# Mutational analysis of a nanobody against a Listeria metallo-endopeptidase

The surface that this nanobody covers is built from helices and adjoining loops, with aromatic and leucine side chains lying among charged and polar ones. It belongs to an ImmA/IrrE family metallo-endopeptidase from Listeria monocytogenes.

Target sequence: MEMSEYIQQQIKKLVNIHETRNPFIIAKEKRILVLKEDLGEVYGYYNRVNRIKMIHLNNRFPEERQLFTCAHELCHALIHHDENTPQLSKQTIVSEWKVEKEANYFATQLLIDESHLEHYIDTIDKIISFYGLPEEMKKYL

Starting nanobody: EVQLVESGGGLVQAGESLRLSCAASGSLSLIQAMGWYRQPPGKQREGVAAITSDGDTNYAESVKGRFAISKANAKNTVYLQMNSLRPEDTAVYYCKVDLRFDSYWGQGTQVTVSS

Structure prediction before any mutation:
Amino acid sequence: MEMSEYIQQQIKKLVNIHETRNPFIIAKEKRILVLKEDLGEVYGYYNRVNRIKMIHLNNRFPEERQLFTCAHELCHALIHHDENTPQLSKQTIVSEWKVEKEANYFATQLLIDESHLEHYIDTIDKIISFYGLPEEMKKYL
Amino acid sequence: EVQLVESGGGLVQAGESLRLSCAASGSLSLIQAMGWYRQPPGKQREGVAAITSDGDTNYAESVKGRFAISKANAKNTVYLQMNSLRPEDTAVYYCKVDLRFDSYWGQGTQVTVSS
């Protein structure tokens, strides 16, 4: 199965089960702790301590960046949970590593719910802006 | 919880103007858009105008050139300037706020345009 198809199937299942695309609600229902703290220039990261999955978000960044980062790290928590995953930052958001590309694709696809169509937004630049996504996510549209 | 307060409705004559306002308050995280809908007597609710957080606007064809939507970001308030009003603009006008994962509606304000 192609990886993008696998990710889309996982998103479909999550949305069906949790009845939302909100990664904070999905994390809570999956018993993944979401911690907000000062992480310097790091956007966030995923780790696991004593079998407890944790998503760490940098409270220094705007809510839109924290939302994207939560969705990105949620992919690590649900799909990459047995792998060492890097911290997300300005430098690693463009990473070509498979797990980072998958997490970026997952976050972008989870957070776009087609609500932009009601507002006649149909260009890639405007879609990114409408959903508050990082500019680097254009390639996943 | 989000509260929306509309104001500015009333009775006017054809050709006159009204300005509606809608102030949003409460838990307003990640506003994507604000806008106006209307329900004419005996008809279904229809979109009138909307403005996104980035300032993109759209209008129903029937109001283009006559109505203008604008916002005051610091007050989470949206305005609808309605010029050259016609009897067919008579409706209850509702404010709507689209947050990232939720939408909220106002109670509505009556606009009546007489001949």

All structures and outcomes here are computed predictions, plausible but untested by experiment. Residues are numbered sequentially along each chain, without an antibody numbering scheme.

Initially, the binder's CDR1 meets target E63, E64, H119 and F130, and CDR2 meets target H119, Y120, S129 and F130. CDR3 reaches from target E118 and H119 to R21, N22, L67, L111 and Y131. Every mutation is in the binder, and each mutant is made from the running best and compared with it.

## 1. A33Y and D56H

A33Y with D56H gives a large predicted loss. Binder A33 originally rests against target H119, while D56 grazes target K126. The mutant cannot be placed reliably. Tyrosine may be too large for the space beside the histidine, although its effect is not separated from that of D56H.

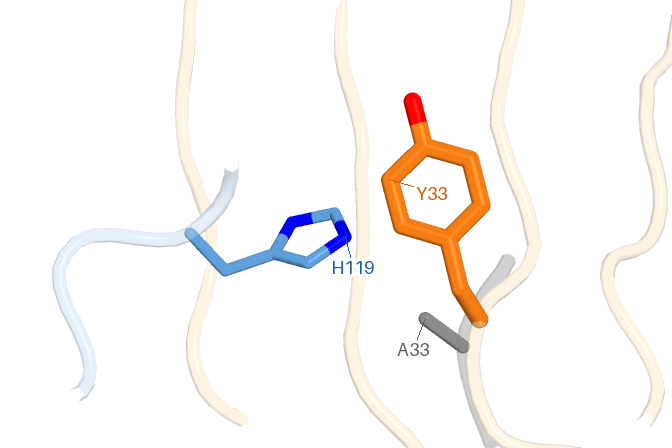
A33Y beside target H119, with the old side chain in gray, the new one in orange and the target in blue. Here and below, any dashes link polar atoms that lie close in one sampled model; the discussion ignores those that don't recur across predictions.

## 2. Q32L, D54A and D98T

Q32L, D54A and D98T leave predicted binding essentially unchanged, and they are not retained. Binder L32 keeps the contact with target F130 and adds Y131, while A54 gives up a hydrogen bond to target S129. T98 loses the bond to target H119 but removes a negative charge near target E118. Binder N58 gains a bond to the H119 backbone as T52 loses contact with that residue. These changes may roughly cancel.

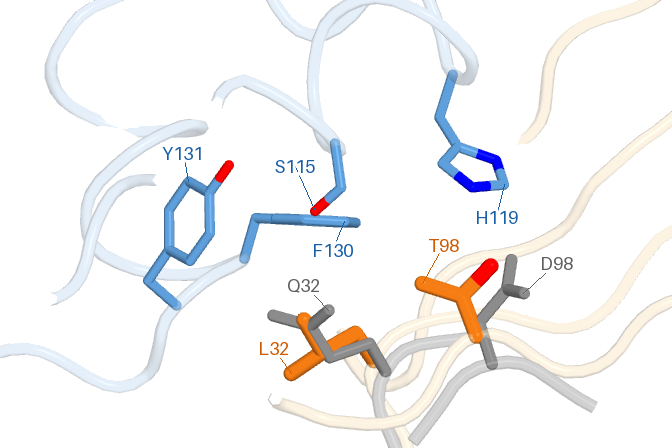
Q32L and D98T with target S115, H119, F130 and Y131.

## 3. L30K and T52W

With L30K and T52W, predicted binding is much weaker. Binder L30 had lain against target E63 and E64, and T52 against target H119 and F130. No dependable arrangement emerges for the mutant. Lysine would seem compatible with glutamates, so crowding by tryptophan is a plausible, unisolated cause.

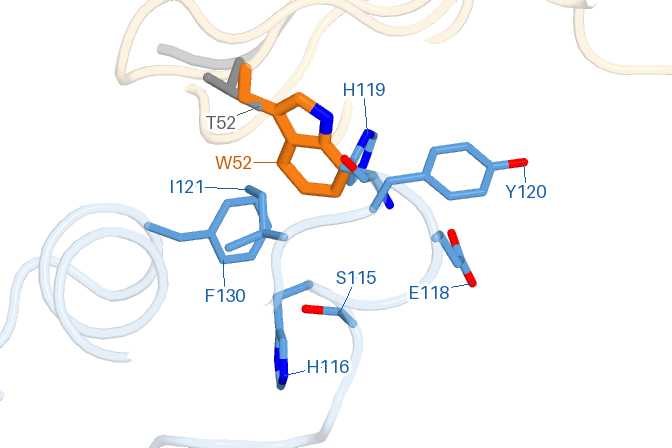
T52W laid onto the earlier design's pose, near target H119, I121 and F130.

## 4. A50S and R100Q

A50S and R100Q produce a predicted gain and become part of the running best. Where alanine only brushed target H119, the serine hydroxyl forms a hydrogen bond. Binder Q100 preserves arginine's packing against target L67 and its bond to the L111 backbone, but releases Y131. Binder T52 also gains target I121, while L30 leaves target E64. The new bond may explain the gain, although neither mutation is tested alone.

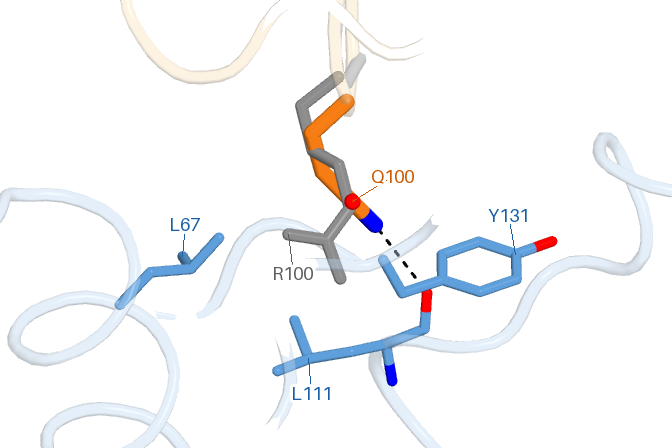
R100Q with target L67, L111 and Y131.

## 5. L30V, S50N and Q100I

Combining L30V, S50N and Q100I causes a large predicted loss. In the running best, binder L30 contacts target Y131, S50 bonds to target H119, and Q100 bonds to the target L111 backbone. Isoleucine cannot make a side-chain hydrogen bond, and asparagine may fit less well than serine, but the mutant's placement is too uncertain to confirm either explanation.

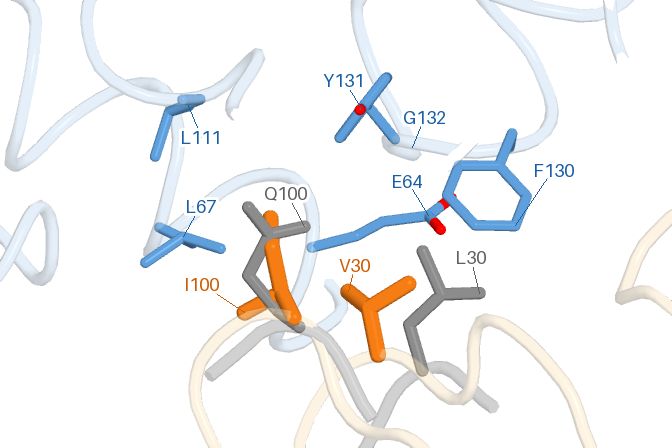
Q100I and L30V with target E64, L67, L111 and Y131.

## 6. Q32L, S50A and D54G

Q32L, S50A and D54G make predicted binding weaker. Binder L32 still lies against target F130, but A50 and G54 forfeit hydrogen bonds to target H119 and S129, respectively. The binder's framework Y37 also loses its bond to target E118. The result is consistent with a useful hydroxyl at position 50, without isolating it.

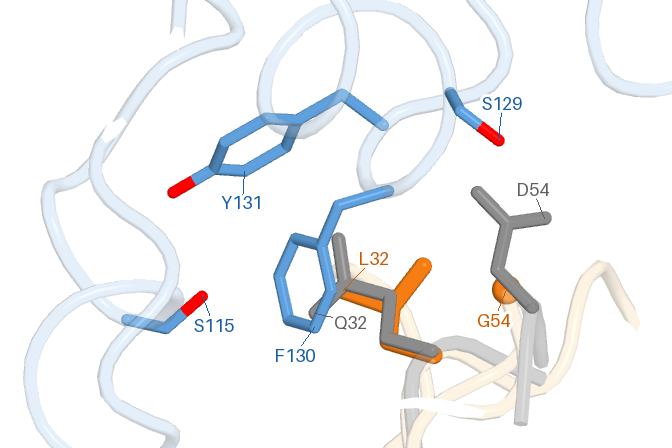
Q32L and D54G with target S115, S129, F130 and Y131.

## 7. L30F and D54N

After L30F and D54N, predicted binding is about the same, so the running best stands. Binder position 30 exchanges target Y131 for E64 and G132, and N54 touches target S129 without the former hydrogen bond. Both positions appear to allow some variation.

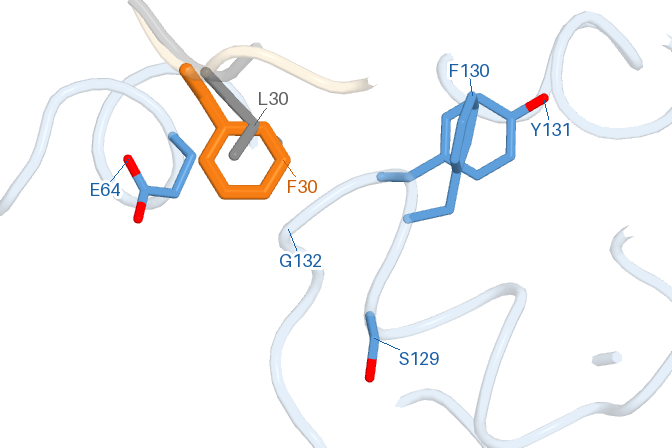
L30F among target E64, Y131 and G132.

## 8. A33G and S53W

A33G together with S53W brings a large predicted loss. Glycine lacks the methyl group that rested on target H119, and tryptophan finds no stable partner where serine had skimmed target S129. Binder Y37 loses its bond to target E118, and new contacts by binder L30 and Q32 do not compensate. Alongside mutant 1, this suggests that alanine is a suitable size for position 33.

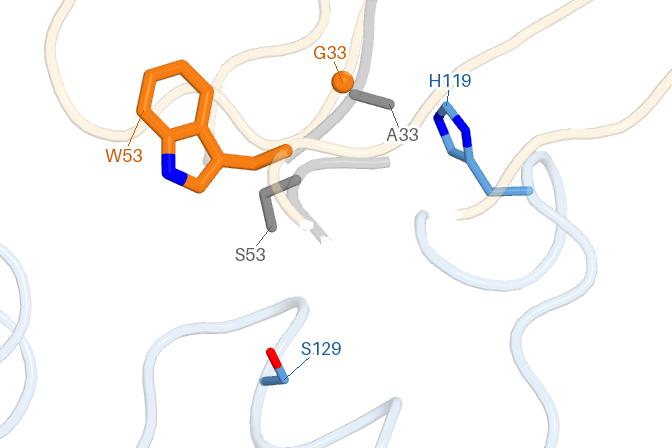
A33G and S53W with target H119 and S129.

## 9. L30T and D98Y

L30T and D98Y weaken predicted binding considerably. Binder T30 gives up target Y131 and hardly reaches E63 and E64. Y98 replaces the hydrogen bond to target H119 with packing. Although the unfavorable charge near target E118 disappears, so do that glutamate's hydrogen bond with binder Y37 and salt bridge with binder K96. The bulky ring may disturb this polar network.

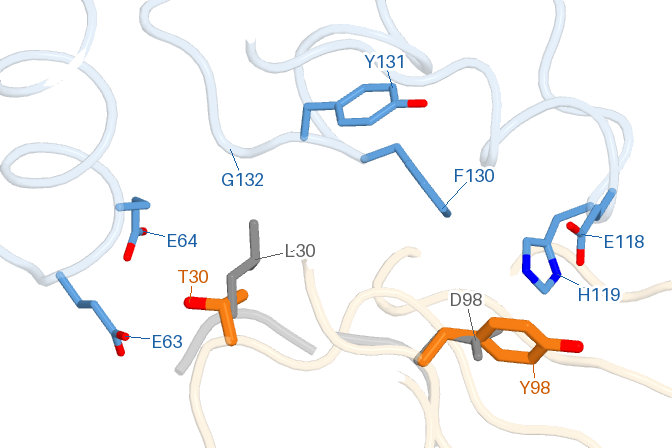
D98Y and L30T with target E63, E64, E118, H119 and Y131.

## 10. D56P, K96W and F101L

The mutant carrying D56P, K96W and F101L shows a large predicted loss. It removes the charges behind the salt bridges from binder D56 to target K126 and from binder K96 to target E118. It also removes the ring that lay across target R21, N22, L67 and L111. With no trustworthy model of the complex, any of these could be responsible.

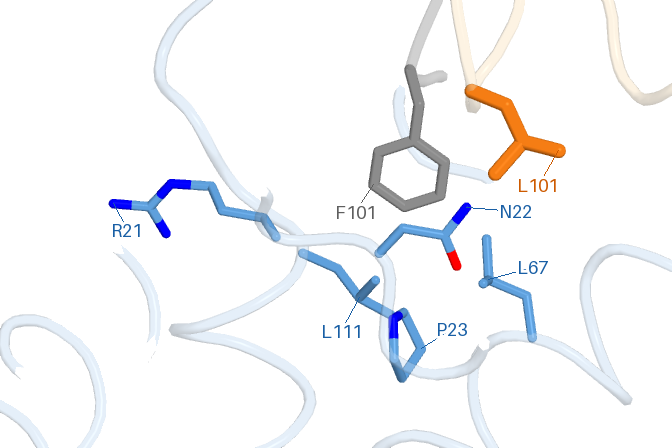
F101L laid onto the earlier design's pose, with target R21, N22, P23, L67 and L111.

## 11. D54A, D98T and D102S

With D54A, D98T and D102S, predicted binding is stronger, and all three are carried forward. A54 and T98 surrender hydrogen bonds to target S129 and H119, while binder position 102 has no lasting contact before or after. Binder L30 now packs against target E63 and E64, and Q32 bonds to target S115.

Removing aspartates probably eases repulsion from the acidic target residues, especially E118, and threonine does so without the bulk of tyrosine. However, D54A and D98T brought no net gain in mutant 2. The difference could reflect D102S, the retained Q32 or the changed background.

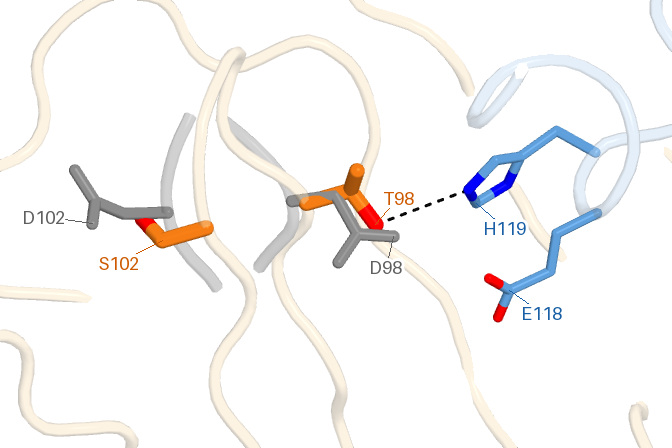
D98T and D102S with target E118 and H119.

## 12. I31L and S53K

I31L and S53K yield a predicted gain, making this mutant the running best. Binder S53 had no persistent partner, whereas the long, positively charged lysine forms a salt bridge with target E64. Position 31 makes no steady contact with either side chain. Binder Q32 and D56 lose packing against target Y131 and I121, respectively. The salt bridge is the likeliest explanation, though I31L could contribute indirectly.

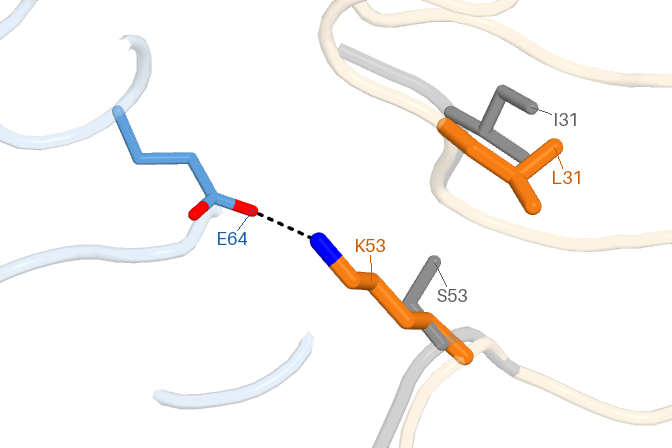
S53K and I31L with target E64.

## 13. Q32P and S50A

Q32P with S50A leaves predicted binding far weaker. Binder Q32 had bonded to target S115 and rested on F130, while S50 had bonded to target H119. The mutant lacks these polar groups and has no well-defined placement. Proline may additionally distort CDR1.

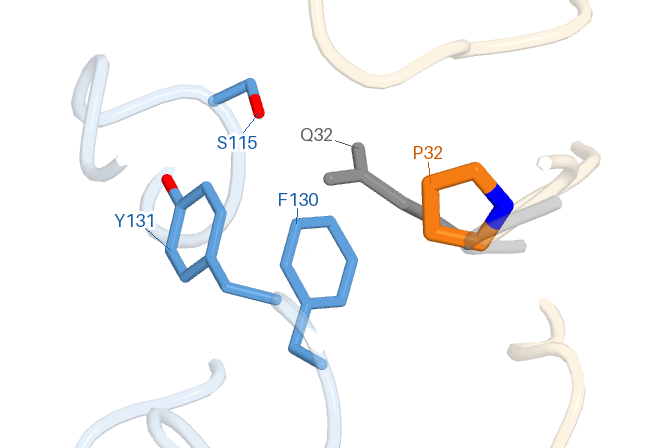
Q32P with target S115, F130 and Y131.

## 14. S50R and N58R

Introducing S50R and N58R results in a large predicted loss. Binder R50 still packs against target H119 and now bonds to its backbone, while R58 keeps the contact with target Y120. However, binder T52 loses target I121 and F130, and Q32 loses its bond to target S115. Accommodating the long arginines may displace these neighbors.

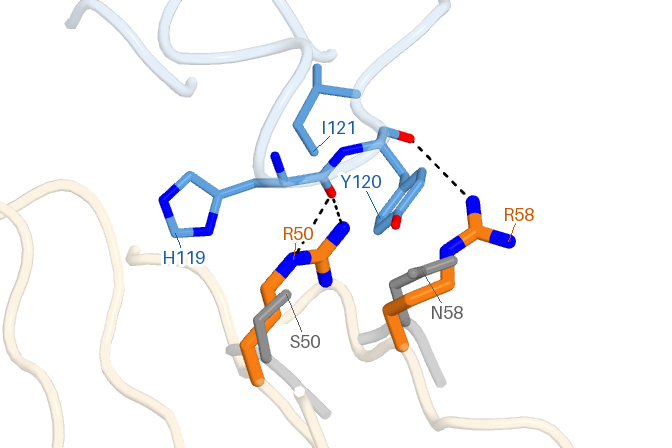
S50R and N58R with target H119, Y120 and I121.

## 15. S29L, S50D and F101Y

For S29L, S50D and F101Y, predicted binding is much weaker. Binder L29 touches target E63 but cannot supply serine's hydrogen bond. D50 keeps the interactions with target H119, and Y101 those with target R21, N22 and L67. Elsewhere, binder Q32, A33 and T52 lose interactions with target S115, H119 and I121, respectively. Added negative charge may be unfavorable near target E118, but the contacts do not single out one mutation.

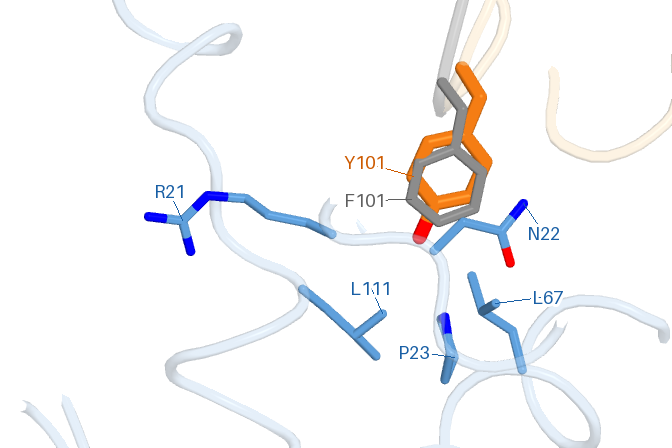
F101Y with target R21, N22, P23, L67 and L111.

## The final design and the preferences of the target

Mutant 12 is the best design overall, with a confidently modelled interface and much stronger predicted binding than the starting nanobody. It carries I31L, A50S, S53K, D54A, D98T, R100Q and D102S.

Final sequence: EVQLVESGGGLVQAGESLRLSCAASGSLSLLQAMGWYRQPPGKQREGVASITKAGDTNYAESVKGRFAISKANAKNTVYLQMNSLRPEDTAVYYCKVTLQFSSYWGQGTQVTVSS

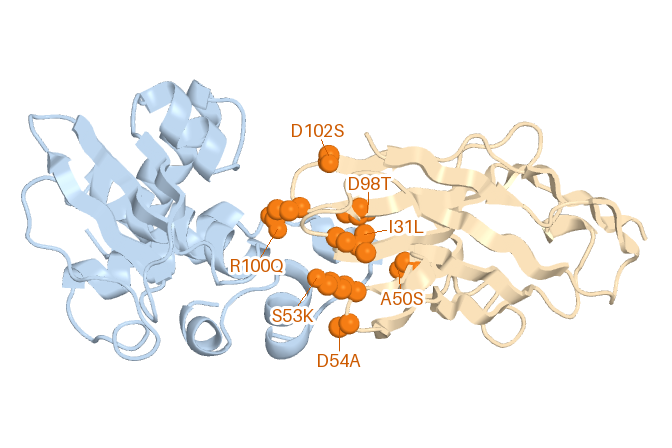
The final complex, with the target in pale blue, the binder in pale orange and side chains that differ from the start as orange spheres.

Because mutations were made in groups, the preferences of individual positions remain inferences. Around target H119, I121 and F130, the predictions favor compact binder residues: alanine at 33, serine at 50 and threonine at 52. They favor complementary charges, with binder K53 opposite target E64, K96 opposite target E118 and D56 opposite target K126, together with a small neutral residue at binder position 98.

Hydrogen bonds from binder S29, Q32, Y37 and Q100 engage target E63, S115, E118 and the L111 backbone, respectively, while binder L30 and F101 provide nonpolar packing around target L67. The predictions disfavor bulky side chains at binder positions 33, 50, 52 and 98, proline at 32 or 56, and combinations that sacrifice the serine at 50 or the polar network around target E118.